The target was a DUF1492 domain-containing protein.

Target sequence: MTTKEYLSQVYLLSVRVRTKQQQAAELRNNISGVSGIDYSGIKVQVTPTPKMQDSIDRLISLEELIAQEILELEQKKEKIVNQINRLRSPLHIQILKMRYIDFLGWEKIAKQTKYSTRQIYRLHQNAIREFQERNKI

Starting nanobody, numbered sequentially along the chain: QVQLQESGGGLVQAGGSLRLSCVASGRTISNDLTVWFRQAPGKERKFVAAIFRSKTYYAESVKGRFTISRDNAKNTVHLQMNSLKPEDTAVYYCHSLLVLSTPDYWGKGTQVTVSS

Co-folded model of the target and the binder:
């Protein structure tokens, strides 16, 4: 696994979580639209049909999976942030956090740091090298 | 405004017990993913335990000694810490997240010190 692939794990996990959150929102809307049941509230007086009960069960299972994946994401984020903070260059720390923790594109990073895109590319390469040296990854 | 407040820390001898509490105000956290982290001075913040509805999760280093639980009537999550060791010395932080959205919330931390 390359250093860039390692640092990208936070983004990949965040996309996986967001995708499942979208699936849960769609499933919740389908249940609410058919039954009129509001699962954000607590007032449920209708006996579900077998198909409705299956959808409710899938939603519950999906929400539990999302919670587990959020926990995994938070743990990975904390580990990688700690590894980034080991760098000595404050600018390298800033660049890596903006790219790999905040998911900013290179154009936004250049704008916010007031460097050219070419300078940001070089700074990123140097930041990756320092990360590898400090963390042996 | 959502606020989390940790309490129950202190000084205890090895083998002793403490019970930490994380009380939420401004929002009900009964359907949140609530997580305890800890951070010793000069060390990385580490996962301790988490609870979501009826599901609980523990770091390997605390399994069998720590128990996380929820009191929904008091909008509170507890961490019962038994058989404490000097390596459990840290500031303990409560963190609460909505499963389907952001934002998330952190407490200010409570100090736990375990002497030998």
């Amino acid at each position: 696994m390359t250093t860039k692939e390692y640092l990208s794990q936070v983004y990949l996990l965040s996309v996986r979580v967001r995708t499942k959150q979208q699936q849960a929102a769609e499933l919740r809307n389908n249940i609410s639209g058919v039954s009129g049941i509001d699962y954000s509230g607590i007032k449920v007086q209708v006996t579900p049909t077998p198909k409705m009960q299956d959808s409710i069960d899938r939603l519950i299972s999906l929400e539990e999976l999302i919670a587990q994946e959020i926990l995994e994401l938070e743990q990975k984020k904390e580990k990688i942030v700690n590894q980034i903070n080991r760098l000595r260059s404050p600018l390298h720390i800033q660049i890596l956090k903006m790219r790999y923790i905040d998911f900013l594109g290179w154009e936004k990073i250049a704008k916010q740091t007031k460097y050219s895109t070419r300078q940001i590319y070089r700074l990123h390469q140097n930041a990756i090298r320092e990360f590898q040296e400090r963390n042996k990854i | 405004q959502v606020q989390l407040q940790e309490s129950g820390g202190g000084l205890v001898q090895a083998g002793g017990s403490l019970r930490l509490s994380c009380v939420a105000s401004g929002r009900t956290i009964s359907n949140d993913l609530t997580v305890w982290f800890r951070q010793a001075p000069g060390k990385e913040r580490k996962f301790v335990a988490a609870i979501f509805r009826s599901k609980t999760y523990y770091a390997e280093s605390v399994k069998g000694r720590f128990t996380i639980s929820r009191d929904n009537a008091k909008n509170t999550v507890h961490l019962q810490m038994n058989s404490l060791k000097p390596e459990d010395t840290a500031v303990y932080y409560c963190h609460s997240l909505l499963v389907l959205s952001t934002p998330d919330y952190w407490g200010k931390g409570t100090q736990v010190t375990v002497s030998s």

All structures and binding outcomes described here were computed, and none was measured.

L97M + L100T, both in CDR3 of the starting design, was predicted to strengthen binding. Leu97 had rested against the target's Glu74, whereas Met97 reached Ile70, plausibly a better partner for a nonpolar side chain. Leu100 had only grazed the target, while the smaller Thr100 settled against its Glu63. In the binder's framework, Glu44 traded a salt bridge with target Arg86 for a hydrogen bond to Asn85, Arg45 paired with target Glu74, and Lys46 met target Glu78. This variant alone could not divide the credit between its changes. It became the parent.

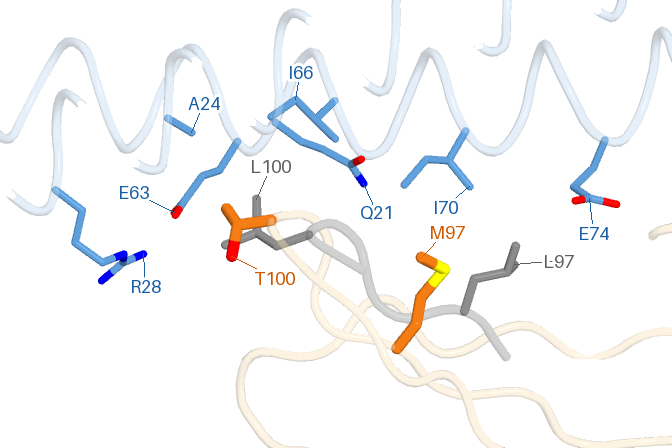
L97M + L100T near target Gln21, Glu63, Ile70 and Glu74, with old side chains in gray, new ones in orange and target residues in blue. These views use one predicted model apiece and draw its polar contacts as dashes; a bond that most other predictions lack is treated as absent in the text.

With T100F, predicted affinity fell. The ring lay against the target's Arg28 instead of Glu63, and the salt bridge from binder Arg45 to target Glu74 disappeared. Phenylalanine may have been too large for the space threonine occupied. The parent was kept.

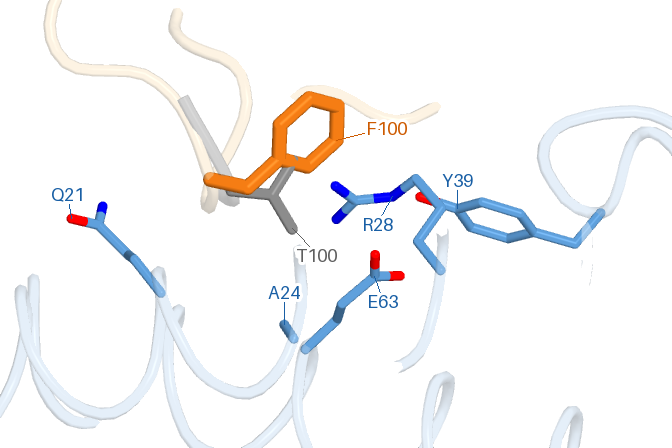
T100F near target Gln21, Ala24, Arg28 and Glu63.

Y57I, in CDR2, was computed to be strongly unfavorable. Tyr57 had helped cover Leu71, a hydrophobic residue on a target helix, and with isoleucine the binder could not be placed reliably. Nonpolar character alone seemed insufficient, perhaps because the site needed tyrosine's reach and shape.

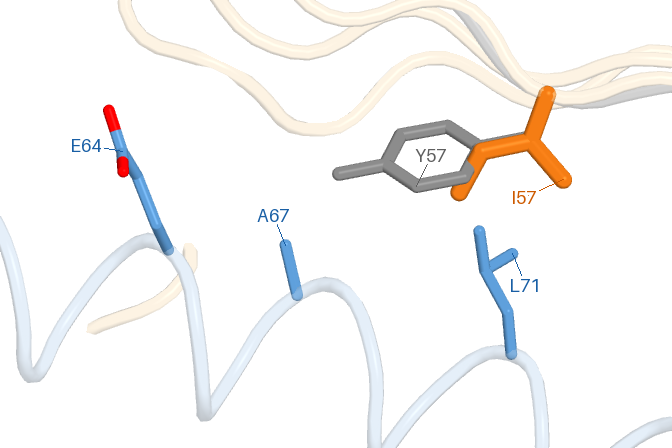
Y57I overlaid on the parent's pose, with target Glu64, Ala67 and Leu71.

F52L + Y57R made a far poorer predicted binder. In the parent's CDR2, Phe52 spanned the target's Glu63, Glu64 and Ala67, beside Tyr57 on target Leu71. The variant had no dependable binding geometry. Removing both rings and bringing a charge near a leucine could each have contributed.

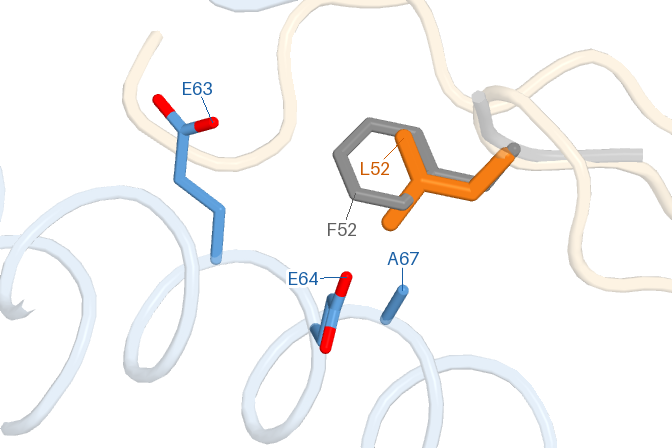
F52L with target Glu63, Glu64 and Ala67.

L33I + V99L was expected to hurt binding severely. Leu33 in CDR1 had contacted the target's Ala67, Ile70 and Leu71. Val99 in CDR3 had nestled among target Glu63, Ile66, Ala67 and Ile70, with a backbone hydrogen bond to Gln21. Both replacements stayed hydrophobic, yet the model found no convincing complex, suggesting that at least one position was sensitive to branching or size.

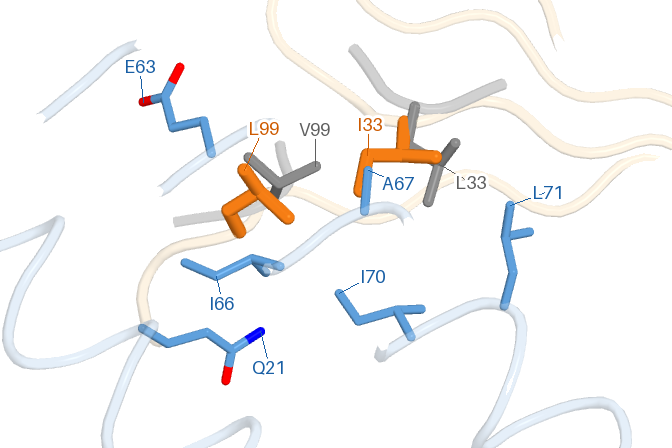
L33I + V99L with target Gln21, Ile66, Ala67, Ile70 and Leu71.

Predicted affinity fell sharply with V99P. Proline retained the backbone hydrogen bond to the target's Gln21 and still touched Ile66 and Ala67, but it no longer reached Glu63 or Ile70. Binder Arg53 also lost its hydrogen bond to the backbone of target Ile60. Proline's ring probably filled the site less completely than valine and may have constrained the loop.

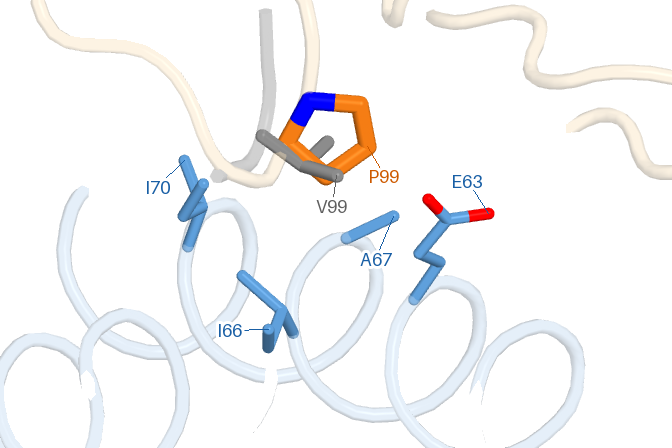
V99P with target Glu63, Ile66, Ala67 and Ile70.

T100L, which restored the starting residue, was predicted to weaken binding. Leucine leaned toward the target's Gln21 and Ala24 and away from Glu63. Binder Val99 lost touch with target Ile66, and binder Arg53 lost its bond to target Ile60. Since Met97 remained, this comparison indicated that threonine had contributed to the earlier predicted gain.

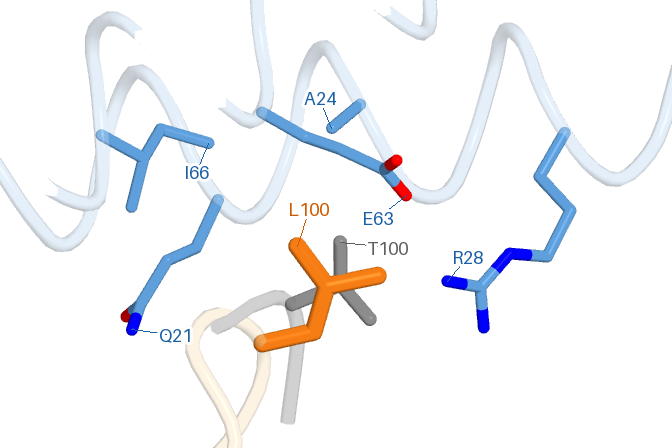
T100L with target Gln21, Ala24, Glu63 and Ile66.

L33T was computed to be highly unfavorable. The leucine's contacts with target Ala67, Ile70 and Leu71 gave way to an unresolved binding mode. Threonine is shorter and carries a hydroxyl, so it was probably a poor cover for this nonpolar patch. Leu33 therefore appeared important in its own right.

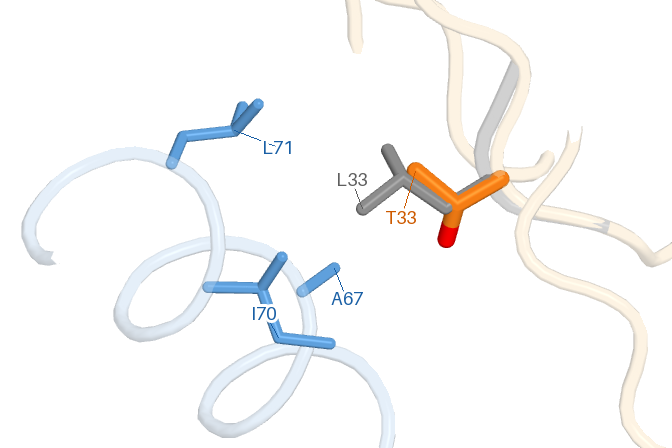
L33T overlaid on the parent's pose, with target Ala67, Ile70 and Leu71.

F52W was predicted to weaken binding greatly. Tryptophan touched the same target residues as phenylalanine, Glu63, Glu64 and Ala67, but the neighboring binder Arg53 lost its hydrogen bond to the target's Ile60 backbone. The larger ring may have nudged CDR2 out of position, although the contacts hardly explained so large a drop.

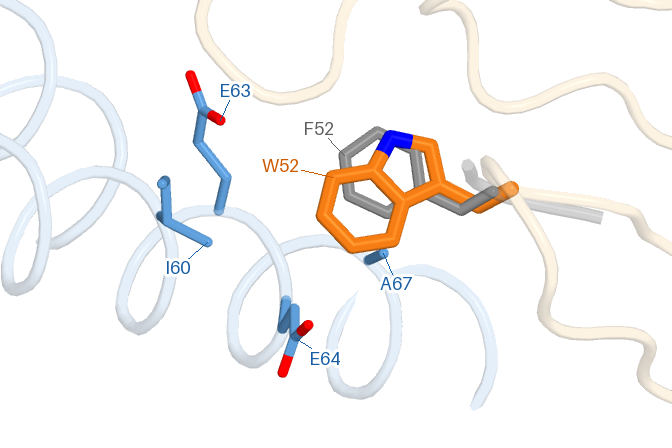
F52W with target Ile60, Glu63, Glu64 and Ala67.

T100I left predicted affinity essentially unchanged. Isoleucine kept the contact with target Glu63 and added Ala24. Elsewhere, binder Phe37 met target Glu74, while binder Lys46 left target Glu78. Isoleucine and threonine both branch at the beta carbon, unlike leucine and phenylalanine, so shape may have mattered more here than the hydroxyl. The parent retained Thr100.

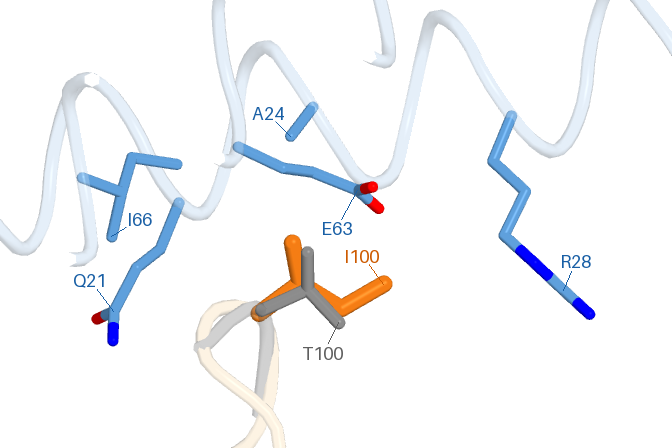
T100I with target Gln21, Ala24, Glu63 and Ile66.

L98I + T100L gave a poorer predicted binder. Binder position 98 made no lasting contact with either side chain. Leu100 did touch the target's Glu63 this time, but binder Val99 lost target Ile70 and the bond from binder Arg53 to target Ile60 was again missing. The result resembled T100L alone and suggested that merely touching Glu63 was not enough.

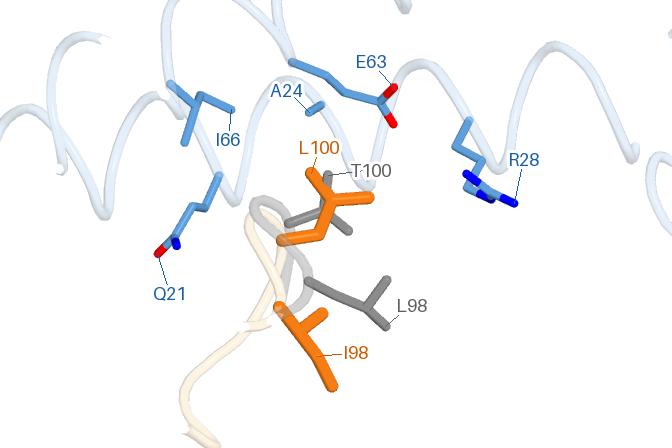
L98I + T100L near target Gln21, Ala24, Glu63 and Ile66.

T100Q was expected to hurt badly. Where threonine had sat against the target's Glu63, glutamine yielded no trustworthy placement of the binder. Its long, flexible side chain is polar but lacks beta branching, which fitted the idea that shape governed this position. The size of the loss remained unexplained.

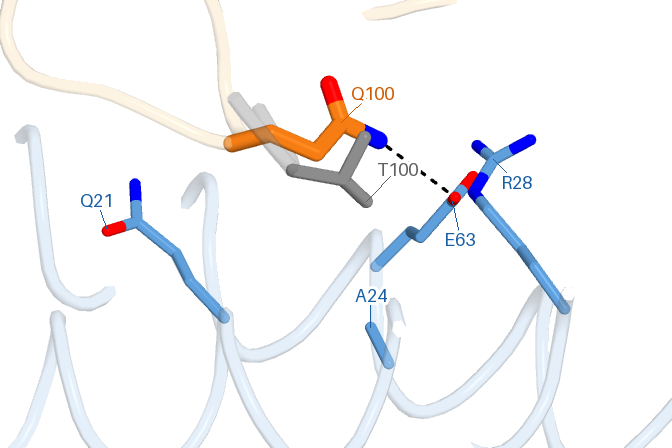
T100Q with target Gln21, Ala24, Arg28 and Glu63.

For F52Y + M97T, predicted affinity fell. Tyr52 preserved the ring's contacts with target Glu63, Glu64 and Ala67. Thr97 no longer reached target Ile70 as methionine had, and binder Arg45 lost its salt bridge to target Glu74. The shortened side chain at 97 was a plausible cause, but a cost from the new hydroxyl at 52 could not be excluded.

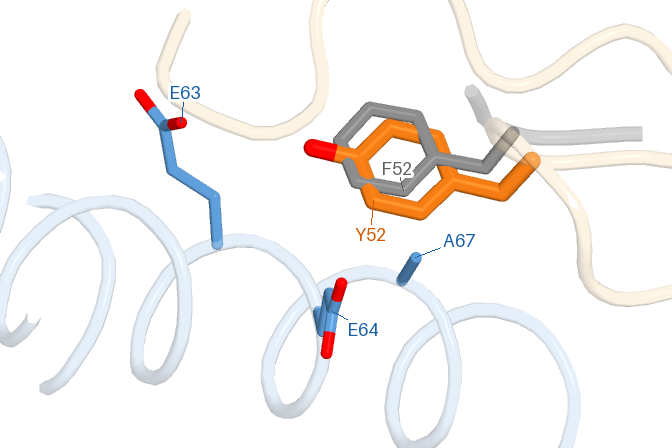
F52Y with target Glu63, Glu64 and Ala67.

L33Y + F52Y was computed to be very unfavorable. The parent's Leu33 and Phe52 had met over the target's Ala67, and the paired tyrosines left the complex poorly defined. Because Tyr52 had been compatible with a bound arrangement in the preceding variant, crowding of target Ile70 and Leu71 by Tyr33 was the likelier problem.

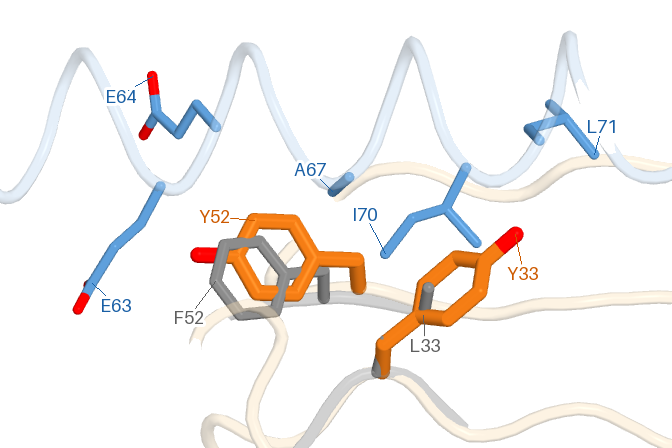
L33Y + F52Y with target Glu63, Glu64, Ala67, Ile70 and Leu71.

R53D + T100Y made a much poorer predicted binder. Arg53 in CDR2 had formed a salt bridge with the target's Glu63 and a hydrogen bond to the Ile60 backbone, while Thr100 also touched Glu63. No credible arrangement emerged for the variant. Aspartate would be expected to repel that glutamate, and tyrosine brought bulk where phenylalanine had already fared poorly, so either change could have been responsible.

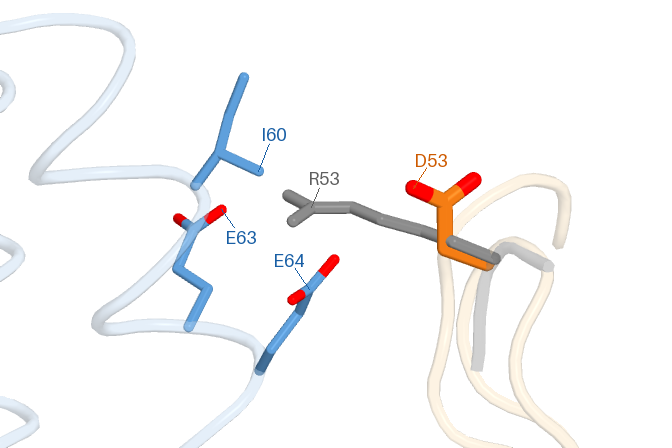
R53D overlaid on the parent's pose, with target Ile60, Glu63 and Glu64.

F52D + Y57W was predicted to weaken binding drastically. It replaced the binder rings resting on target Glu63, Glu64, Ala67 and Leu71, and the binder's position became uncertain. Asp52 would put a negative charge beside the glutamates, and Trp57 may have been too bulky at Leu71. Their effects were not separated.

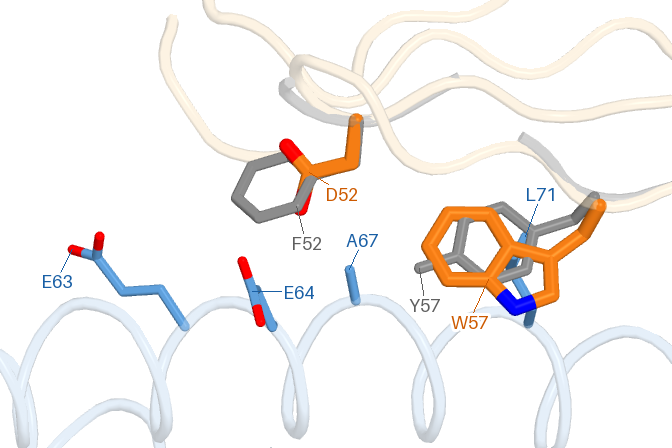
F52D + Y57W overlaid on the parent's pose, with target Glu63, Glu64, Ala67 and Leu71.

With L33Y + F52G, predicted affinity fell steeply. The contacts of binder Leu33 and Phe52 along the target helix from Glu63 to Leu71 were replaced by no reliable interface. Glycine removed a whole side chain, and any room it freed evidently did not compensate for tyrosine at 33.

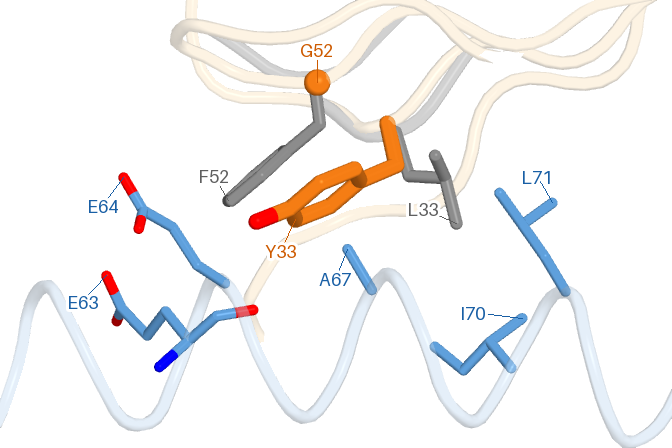
L33Y + F52G overlaid on the parent's pose, with target Glu63, Glu64, Ala67, Ile70 and Leu71.

P103E, in CDR3, was computed to be favorable. Neither proline nor glutamate made persistent contact with the target, and the salt bridge from binder Arg45 to target Glu74 was lost, so the contacts did not explain the gain. Releasing proline's backbone constraint may have helped the loop settle. The change was carried forward.

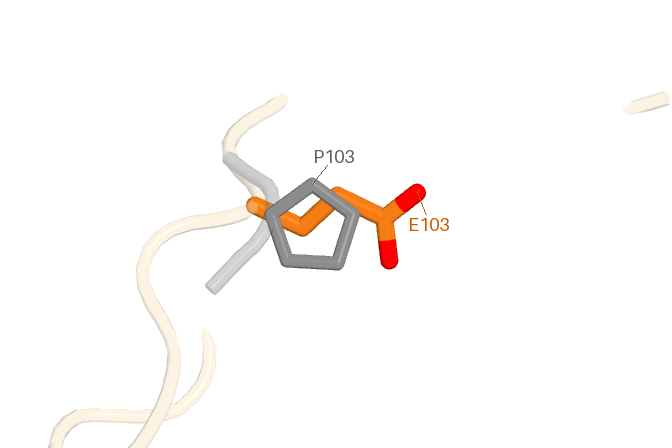
P103E, with no target residue close enough to be drawn.

The best design overall combined L97M + L100T + P103E. It was a far better predicted binder than the starting design, although its modelled interface was only moderately confident.

Final sequence: QVQLQESGGGLVQAGGSLRLSCVASGRTISNDLTVWFRQAPGKERKFVAAIFRSKTYYAESVKGRFTISRDNAKNTVHLQMNSLKPEDTAVYYCHSMLVTSTEDYWGKGTQVTVSS

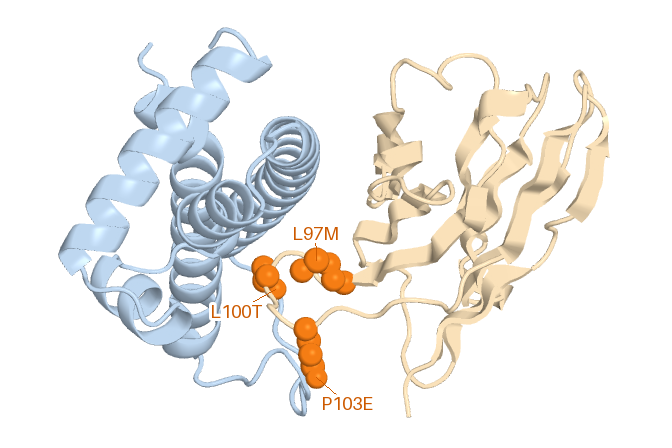
The whole final complex, with the target in pale blue, the binder in pale orange and side chains that differ from the start as orange spheres.

The predictions favored a closely fitted nonpolar cover over the target's Ile66, Ala67, Ile70 and Leu71. On the binder, this meant leucine at 33, phenylalanine at 52, tyrosine at 57 and valine at 99, whose backbone also bonded to target Gln21. Binder Phe47 and Ala50 completed the cover on target Leu71 but were never varied. At the acidic end of the patch, the final model paired binder Arg53 and Lys55 with target Glu63 and Glu64, respectively, suggesting that positive charge suited that edge. The bond from binder Arg53 to the target's Ile60 backbone was missing in several poorer predicted binders, whereas the salt bridge from binder Arg45 to target Glu74 appeared dispensable.

In CDR3, the predictions favored beta-branched threonine or isoleucine at 100 and glutamate over proline at 103. Methionine at 97 was retained, though its own benefit was never isolated. They disfavored threonine at 33, tryptophan at 52, isoleucine at 57, proline at 99, and leucine, phenylalanine or glutamine at 100. Tyrosine at 33 and acidic residues at 52 or 53 also looked worth avoiding, on the weaker evidence of combined changes.